A tryptophan on one of the target's helices offers its broad, flat ring to a binder, amid hydrophobic side chains edged with charged ones. The target is an alpha/beta fold hydrolase from Priestia, possibly one domain of it, and the binder is a 74-residue minibinder with three helices.

Target sequence: MKEKIFGLGNVRLNYVETNLSLSNIPLLLIHGGTARWNTFETIISDLGEVVHVYAVDLRGHGLSGRTNKNYRLRDYVEDMTAFLEKCITKPALIFGHSLGGMIALMIAAKHPLLVKGLIIGDAPLTREVLKKGSNELTKWKNRIQYYHMDGIETKTAKETEFKSSNAREGLINEMMENLTYMDPDVLTAMIDRFEDTYAGYKVDDLLPRIQCPMLLLQGNPKLGGVISDKEAQKALKMSPNLQHKKVKNAGHTLHLEDKEEVLAIVKPFITSFQ

Starting binder: DDDDDDDDDGFFFFLTEFSVLIAAIMMHRFEKKGLSEERKKEARELLKDFLEKSMEAKNFEEYKKFLEDFFDSI

Predicted starting complex, target first:
Amino acid sequence: MKEKIFGLGNVRLNYVETNLSLSNIPLLLIHGGTARWNTFETIISDLGEVVHVYAVDLRGHGLSGRTNKNYRLRDYVEDMTAFLEKCITKPALIFGHSLGGMIALMIAAKHPLLVKGLIIGDAPLTREVLKKGSNELTKWKNRIQYYHMDGIETKTAKETEFKSSNAREGLINEMMENLTYMDPDVLTAMIDRFEDTYAGYKVDDLLPRIQCPMLLLQGNPKLGGVISDKEAQKALKMSPNLQHKKVKNAGHTLHLEDKEEVLAIVKPFITSFQ
Amino acid sequence: DDDDDDDDDGFFFFLTEFSVLIAAIMMHRFEKKGLSEERKKEARELLKDFLEKSMEAKNFEEYKKFLEDFFDSI
Repeated sequence: MKEKIFGLGNVRLNYVETNLSLSNIPLLLIHGGTARWNTFETIISDLGEVVHVYAVDLRGHGLSGRTNKNYRLRDYVEDMTAFLEKCITKPALIFGHSLGGMIALMIAAKHPLLVKGLIIGDAPLTREVLKKGSNELTKWKNRIQYYHMDGIETKTAKETEFKSSNAREGLINEMMENLTYMDPDVLTAMIDRFEDTYAGYKVDDLLPRIQCPMLLLQGNPKLGGVISDKEAQKALKMSPNLQHKKVKNAGHTLHLEDKEEVLAIVKPFITSFQ
Repeated sequence: DDDDDDDDDGFFFFLTEFSVLIAAIMMHRFEKKGLSEERKKEARELLKDFLEKSMEAKNFEEYKKFLEDFFDSI
């Protein structure tokens, strides 16, 4: 797919888009932290058969611009709101994965006229889960800072070829590649500035404000999905507009683990807006 | 069928995202160390191995033990 640049003044956003299908309705795909638009690459063509797809690199990720310490959730929300208003220029569907799902929830709550419908792809639903992760990352970040990396220098001759011959090998290679395109200050924001970074993200406050139909796409917790069944049921009680589907054969990375099951769930939701 | 995996809620958010974030921290530090191109290639293979093995953990305690063992060995 051919990559394009859209300028927001203070940052440039890299994105891809499909040709217009039989429908005018746009779909914005927003990737998770440390990732790129290409984490949706395996499903863009399938989705493009029914809607006009846009897939973006967030600030500090992929080929998009880097910023000076402005990697807060609200900074991503501001970018995606402007992208919806100035690049897409019509109300859209949003499919956000992980961090992208958090961004999408905040956009839909703050700007209900911009969002026709929302797919929340295995996004953390509580700040407590995010805080646990951040606390553990702080411990390991500090430990990594004091290591001399002797293992690399002493283990060179023993390193084996990567031997995975399945979807897991492709997933790991993509993860590694996408890390080369990330601004490290994205991590600093998540770890060292947690409270400021995630300020305003309270699903209990956001879900009741969202007027559009929503699909909570839960990765299987037994396979690494980050949303518990209990959390999913609690979310369903907060809004009559929320539907829930649990993916059986994929965890947190959803369509990267089972494209066919994810498409079977997502496409009917999307086509219901036509 | 029915099991008591409520204690495992969010485990793979912690494992998947956490492993990728740890790999990102290591990659950033490798870039600052000024490694030769050959050593950079070896570091990338170490990171790929880290990601693959970290995803084999079955619960939080196995994951923490993996992290301890991995960082004690490098």

All contacts and effects here come from a structure prediction model, so real binding may differ. Each trial makes replacements in the parent, the best binder so far, and is judged against it.

What happens with Phe18→Leu and Ala24→Val in helix 1, plus Leu46→Met and Leu51→Phe in helix 2? The design ranks far worse. In the parent, Phe18 lies against that tryptophan, target Trp140, while Ala24 meets target Leu179 and Leu187, Leu46 meets target Ile152, and Leu51 meets target Ile172 and Met176. Reshaping these hydrophobic contacts may spoil the fit, but the variant has no reliable pose to show how.

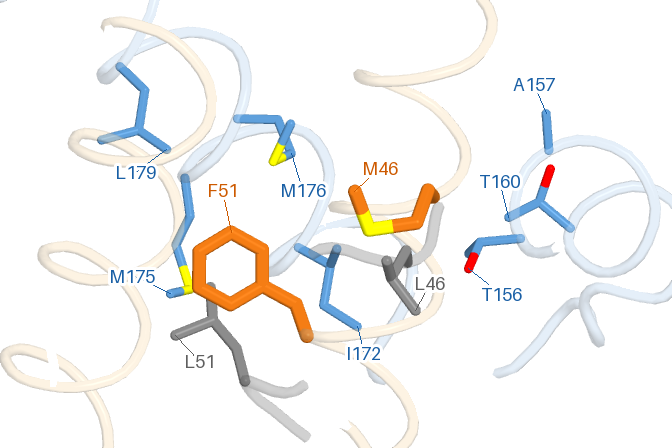
Leu51→Phe and Leu46→Met near target Ile172, Met176 and Thr156, with old side chains gray, new ones orange and target residues blue. Throughout, dashed lines are the polar contacts of just the one model drawn; the text counts only contacts that most of the models share.

How do Ala43→Val in helix 2 and Phe71→Leu in helix 3 fare? They are predicted to diminish binding. Ala43 has no steady contact, whereas Phe71 rests on target Trp140, Ile144 and Tyr147. Losing the ring might cost something, but the new binder's placement is too uncertain to tell.

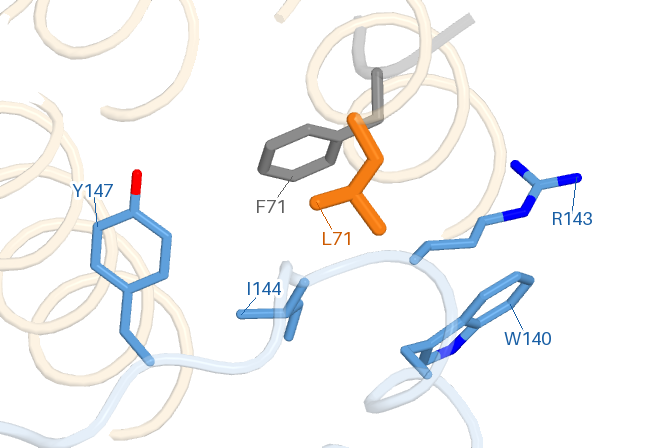
Phe71→Leu beside target Trp140, Ile144 and Tyr147.

What if Phe18→Leu comes with Arg44→Tyr, Lys48→Asp and, at the tail, Ile74→Tyr? Binding is predicted to be much worse, and again no clear pose emerges. Phe18→Leu recurs as a suspect, though the short, charged aspartate also seems a poor substitute for Lys48, whose long chain lies along target Ile172 and Met176.

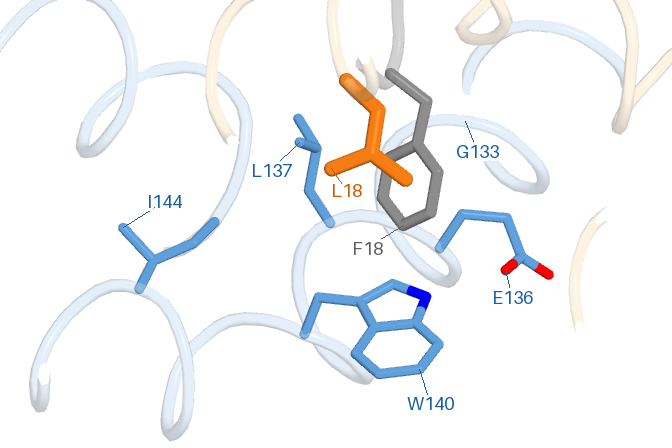
Phe18→Leu beside target Glu136, Leu137 and Trp140.

What do Gly10→Leu in helix 1 and Glu52→Phe in helix 2 do? The pair is predicted to be neutral. Leu10 reaches target Ser228, which binder Asp9 releases. Phe52 keeps target Ile172 but exchanges target Phe162 for Ser164 and Arg168, so the added bulk seems mostly to trade contacts.

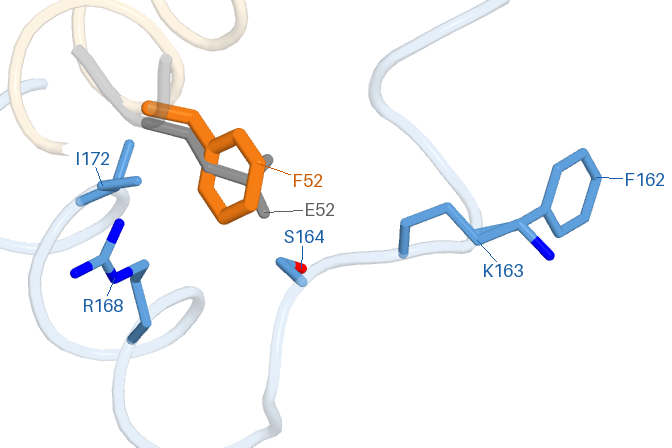
Glu52→Phe among target Phe162, Ser164, Arg168 and Ile172.

And Met27→Leu and Arg29→Gln in helix 1, with Glu37→Lys and Arg44→Phe in helix 2? This design ranks far better and becomes the parent. Phe44 keeps the arginine's contact with target Met176 and adds Thr180, plausibly because an uncharged ring suits that largely nonpolar surface. Leu27 holds target Leu179 and Thr180 but leaves Met176. Gln29 gives up hydrogen bonds to the target backbone and settles on target Met149, while Lys37 makes no steady contact. The gain belongs to the set as a whole.

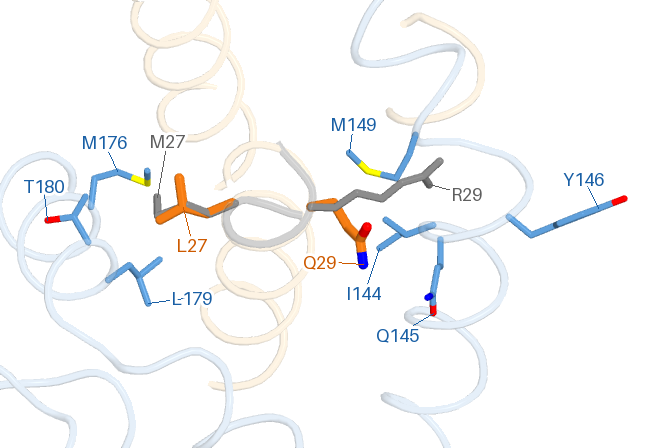
Arg29→Gln and Met27→Leu near target Ile144, Met149, Leu179 and Thr180.

Where do Glu17→Ser, Glu42→Asp, Glu52→Asn and Phe71→Ile lead? The ranking hardly moves. Ser17 loses the glutamate's hydrogen bonds to target Ser98 and His252, Asp42 stays on target Thr156, and Asn52 hydrogen-bonds to target Arg168 instead of Asn166. Ile71 still covers target Trp140 and Ile144, so a ring at position 71 appears dispensable in this combination.

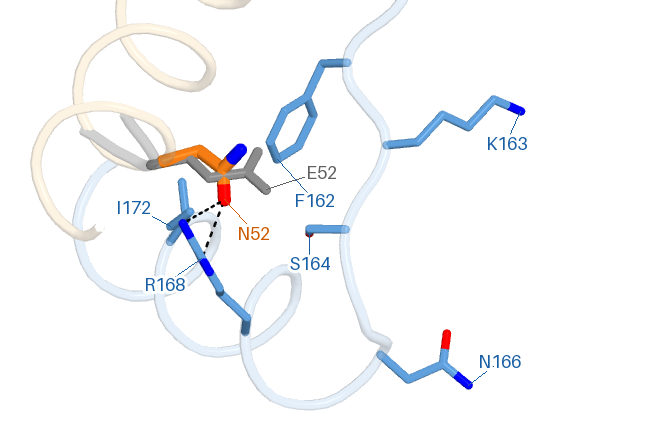
Glu52→Asn near target Asn166, Arg168 and Ile172.

What about the helix 2 neighbors Lys48→Leu and Asp49→Tyr? They are predicted to be strongly deleterious, leaving no trustworthy pose. The parent's Lys48 both lies on target Ile172 and hydrogen-bonds to target Asn173, a double role leucine cannot fill. Asp49 only grazes target Lys163, but the bulky tyrosine could also be responsible.

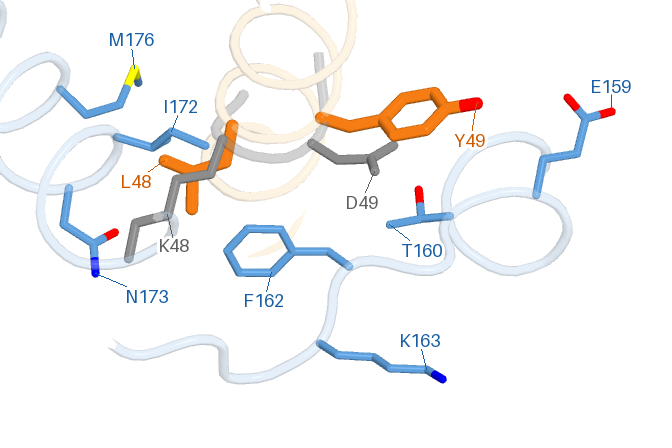
Lys48→Leu and Asp49→Tyr near target Lys163, Ile172 and Asn173.

How does the binder respond to Asp6→Asn, Glu31→Asp, Leu35→Phe and Leu51→Phe? It ranks far worse. The first two are peripheral, and Phe35, in a loop, finds target Met149. Phe51 adds target Met175 to the leucine's contacts, while binder Met55 loses that same partner. Crowding is conceivable, and both designs with Phe51 fare badly, but the contacts do not clearly explain so large a drop.

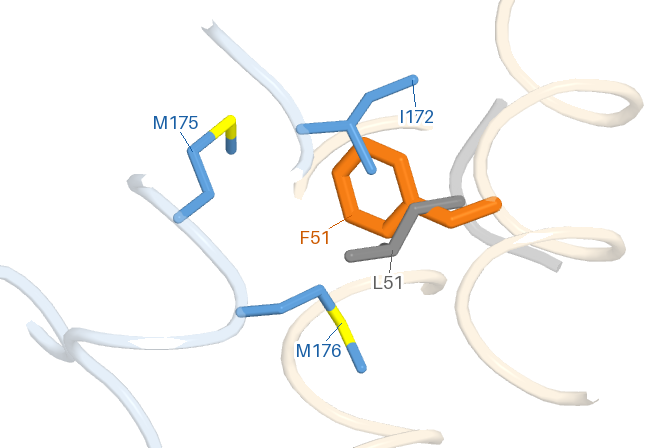
Leu51→Phe against target Ile172, Met175 and Met176.

Do Phe12→Lys in helix 1 and Ile74→Leu at the tail matter? They are predicted to be neutral. Residue 12 only brushes the target loop around Gly224, before and after, and Leu74 keeps the isoleucine's contacts with target Ile152 and Lys155.

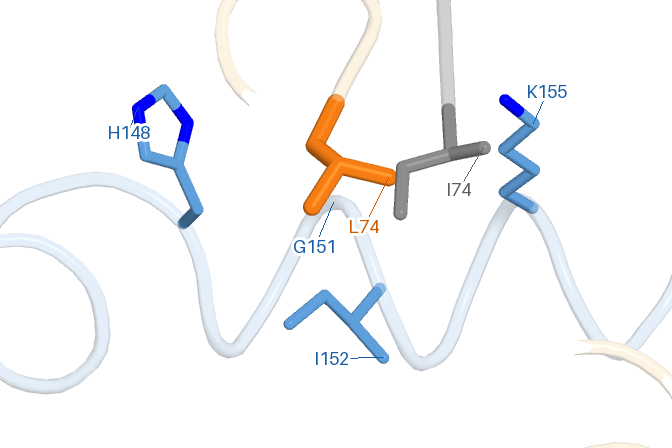
Ile74→Leu beside target Ile152 and Lys155.

What follows from Leu27→Tyr and Phe30→Asp in helix 1? Predicted binding falls sharply, and the model cannot place the binder with confidence. Phe30 covers target Met149 and Ile152, where a carboxylate would probably be costly to bury. Tyrosine may also be too large for Leu27's place on target Leu179 and Thr180.

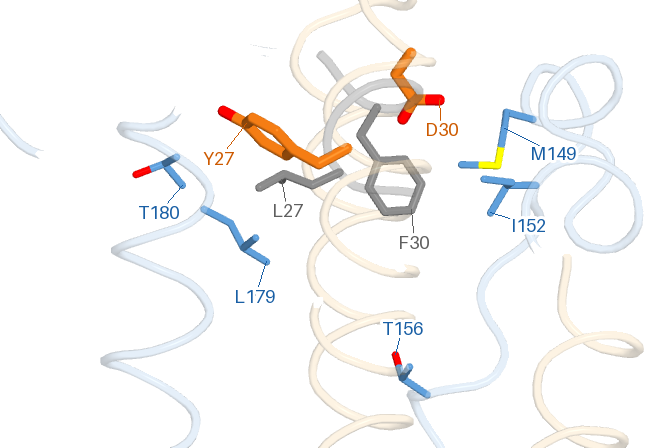
Phe30→Asp and Leu27→Tyr near target Met149, Ile152, Leu179 and Thr180.

What comes of Leu35→Met in the loop and Glu42→Met in helix 2? The design ranks about level with the parent. Met35 reaches target Met149, and Met42 stays on target Thr156, adding a hydrogen bond involving backbone. Extra contacts need not improve a prediction.

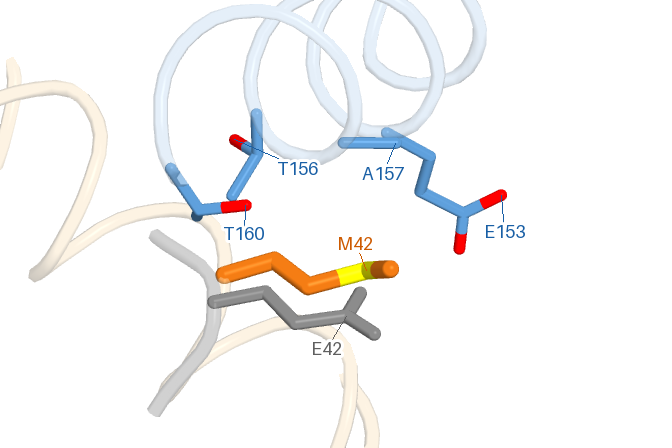
Glu42→Met near target Glu153 and Thr156.

How about Lys33→Gln in helix 1 together with Glu52→Asn? The pair is predicted to boost binding, and this design becomes the parent. Lys33 only skims target Asp150 and Glu153, whereas Gln33 hydrogen-bonds to the backbone of target Tyr147 and Met149, a job well suited to an amide. Asn52 again bonds to target Arg168. The pose shifts, and binder Gln29 gains a bond to the backbone of target Gln145. Asn52 appeared earlier in a neutral set, which points toward Gln33 without isolating it.

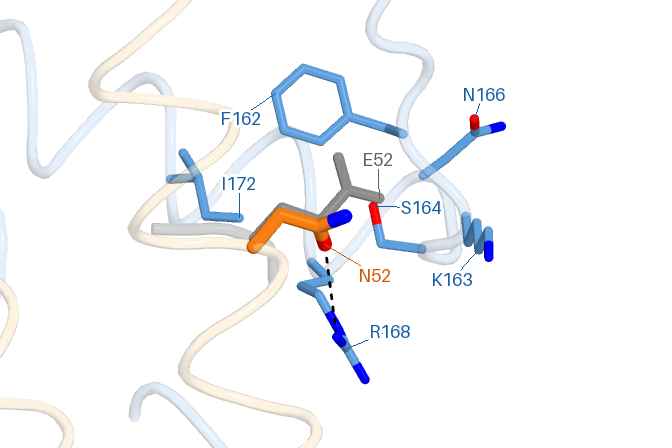
Glu52→Asn among target Asn166, Arg168 and Ile172.

What is the effect of Asp1→Asn, Phe18→Ile, Asn52→Lys and Phe71→Leu? The binder is predicted to bind worse. Ile18 keeps target Leu137 but loses Glu136 and Trp140, suggesting that the ring supplies useful reach. Lys52 drops the bonds to target Arg168, whose positive charge it shares, and bonds to the backbone of target Phe162. Leu71 stays on target Trp140 but leaves Ile144, and residue 1 remains out of contact.

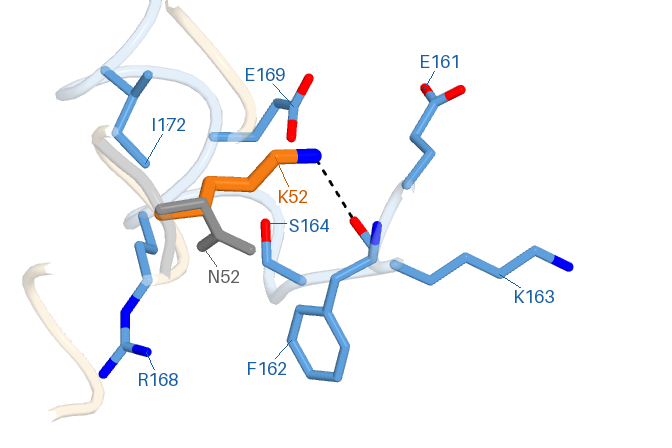
Asn52→Lys near target Phe162, Arg168 and Ile172.

What do Asp3→Met, Ile22→Leu, Phe44→Tyr and Glu56→Asn bring? The predicted effect is neutral. Leu22 keeps target Trp140 and adds Leu137, while Tyr44 covers target Met176 and Thr180 as phenylalanine does. Asn56 gains a hydrogen bond to target Arg168, and Met3 has no steady partner.

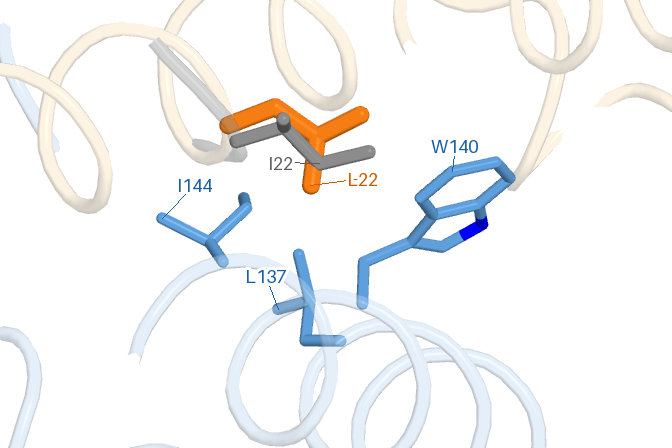
Ile22→Leu beside target Leu137 and Trp140.

How do Val20→Ile in helix 1 and Glu45→Asp in helix 2 compare with the parent? They rank much the same. Ile20 meets the same target residues, Thr34, Met175 and Leu179, so an extra carbon apparently fits. Asp45 loses only a glancing touch with target Ala157.

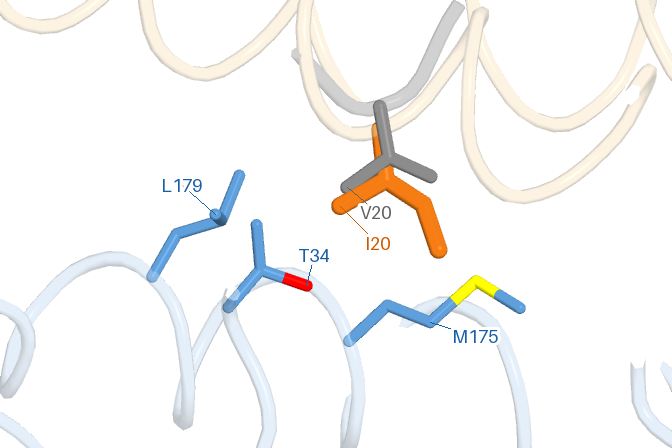
Val20→Ile against target Thr34, Met175 and Leu179.

What happens with Phe44→Trp and Met55→Val in helix 2? Predicted binding is essentially unchanged. Trp44 also sits on target Met176 and Thr180, so this spot seems to accept rings of different sizes. The shorter Val55 keeps target Arg168 but no longer reaches Ile172 or Met175.

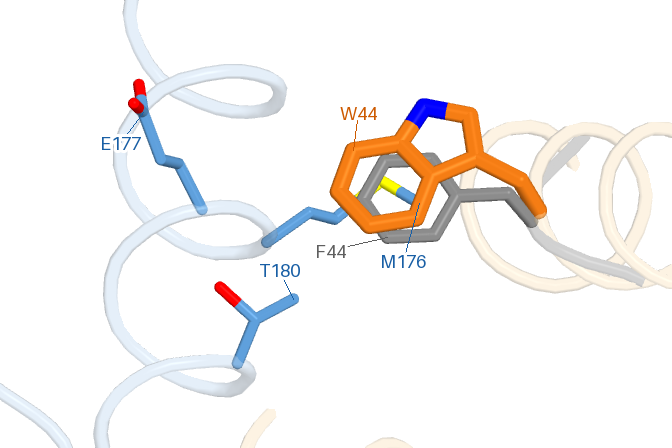
Phe44→Trp beside target Met176 and Thr180.

And Phe11→Leu, Phe13→Tyr, Leu21→Met and Asn52→Asp? These are predicted to be neutral. Residues 11 and 13 let go of target Lys132 and Gly224, and Met21 keeps target Leu137 while swapping Thr34 for Leu187. Asp52 forms a salt bridge with target Arg168, with no net gain for the set.

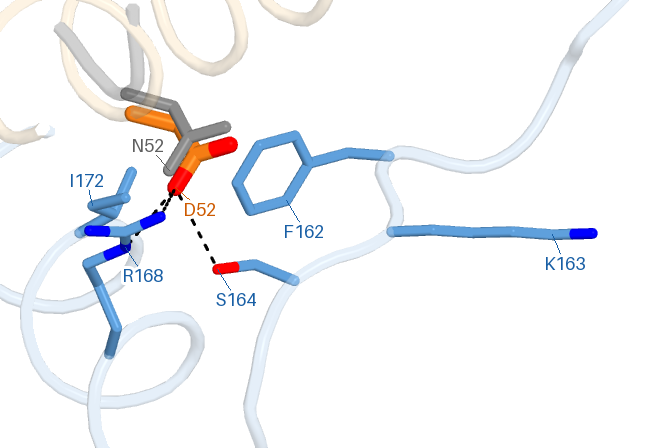
Asn52→Asp near target Ser164, Arg168 and Ile172.

The best design overall carries Met27→Leu, Arg29→Gln, Lys33→Gln, Glu37→Lys, Arg44→Phe and Glu52→Asn. It ranks far better than the start, and its interface is predicted with confidence.

Final binder: DDDDDDDDDGFFFFLTEFSVLIAAIMLHQFEKQGLSKERKKEAFELLKDFLNKSMEAKNFEEYKKFLEDFFDSI

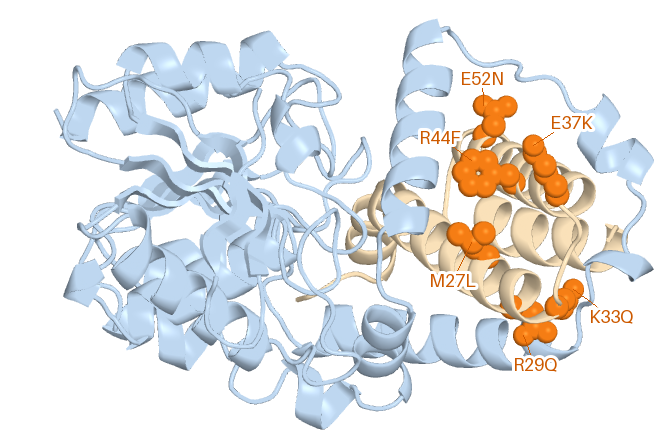
The whole final complex, with the target pale blue, the binder pale orange and side chains that differ from the start as orange spheres.

The predictions favor a hydrophobic center with polar groups at its edges. Around target Trp140 and Ile144, that means Phe18 and nonpolar residues at binder positions 22, 25 and 71. Along target Ile172, Met175, Met176, Leu179 and Thr180, it means Leu51, Leu27, valine or isoleucine at 20, and an aromatic ring at 44. Phe30 covers target Met149 and Ile152. At the edges, the favored residues are glutamines at 29 and 33 for the target backbone from Gln145 to Met149, Lys48 for target Asn173, and asparagine or aspartate at 52 for target Arg168.

Since every replacement is tested in company, the warnings are provisional. The predictions most consistently disfavor designs that replace Phe18 or Lys48, or carry Phe51 or Leu71. They also counsel against lysine at 52 and against pairing a larger residue at 27 with a charge at 30.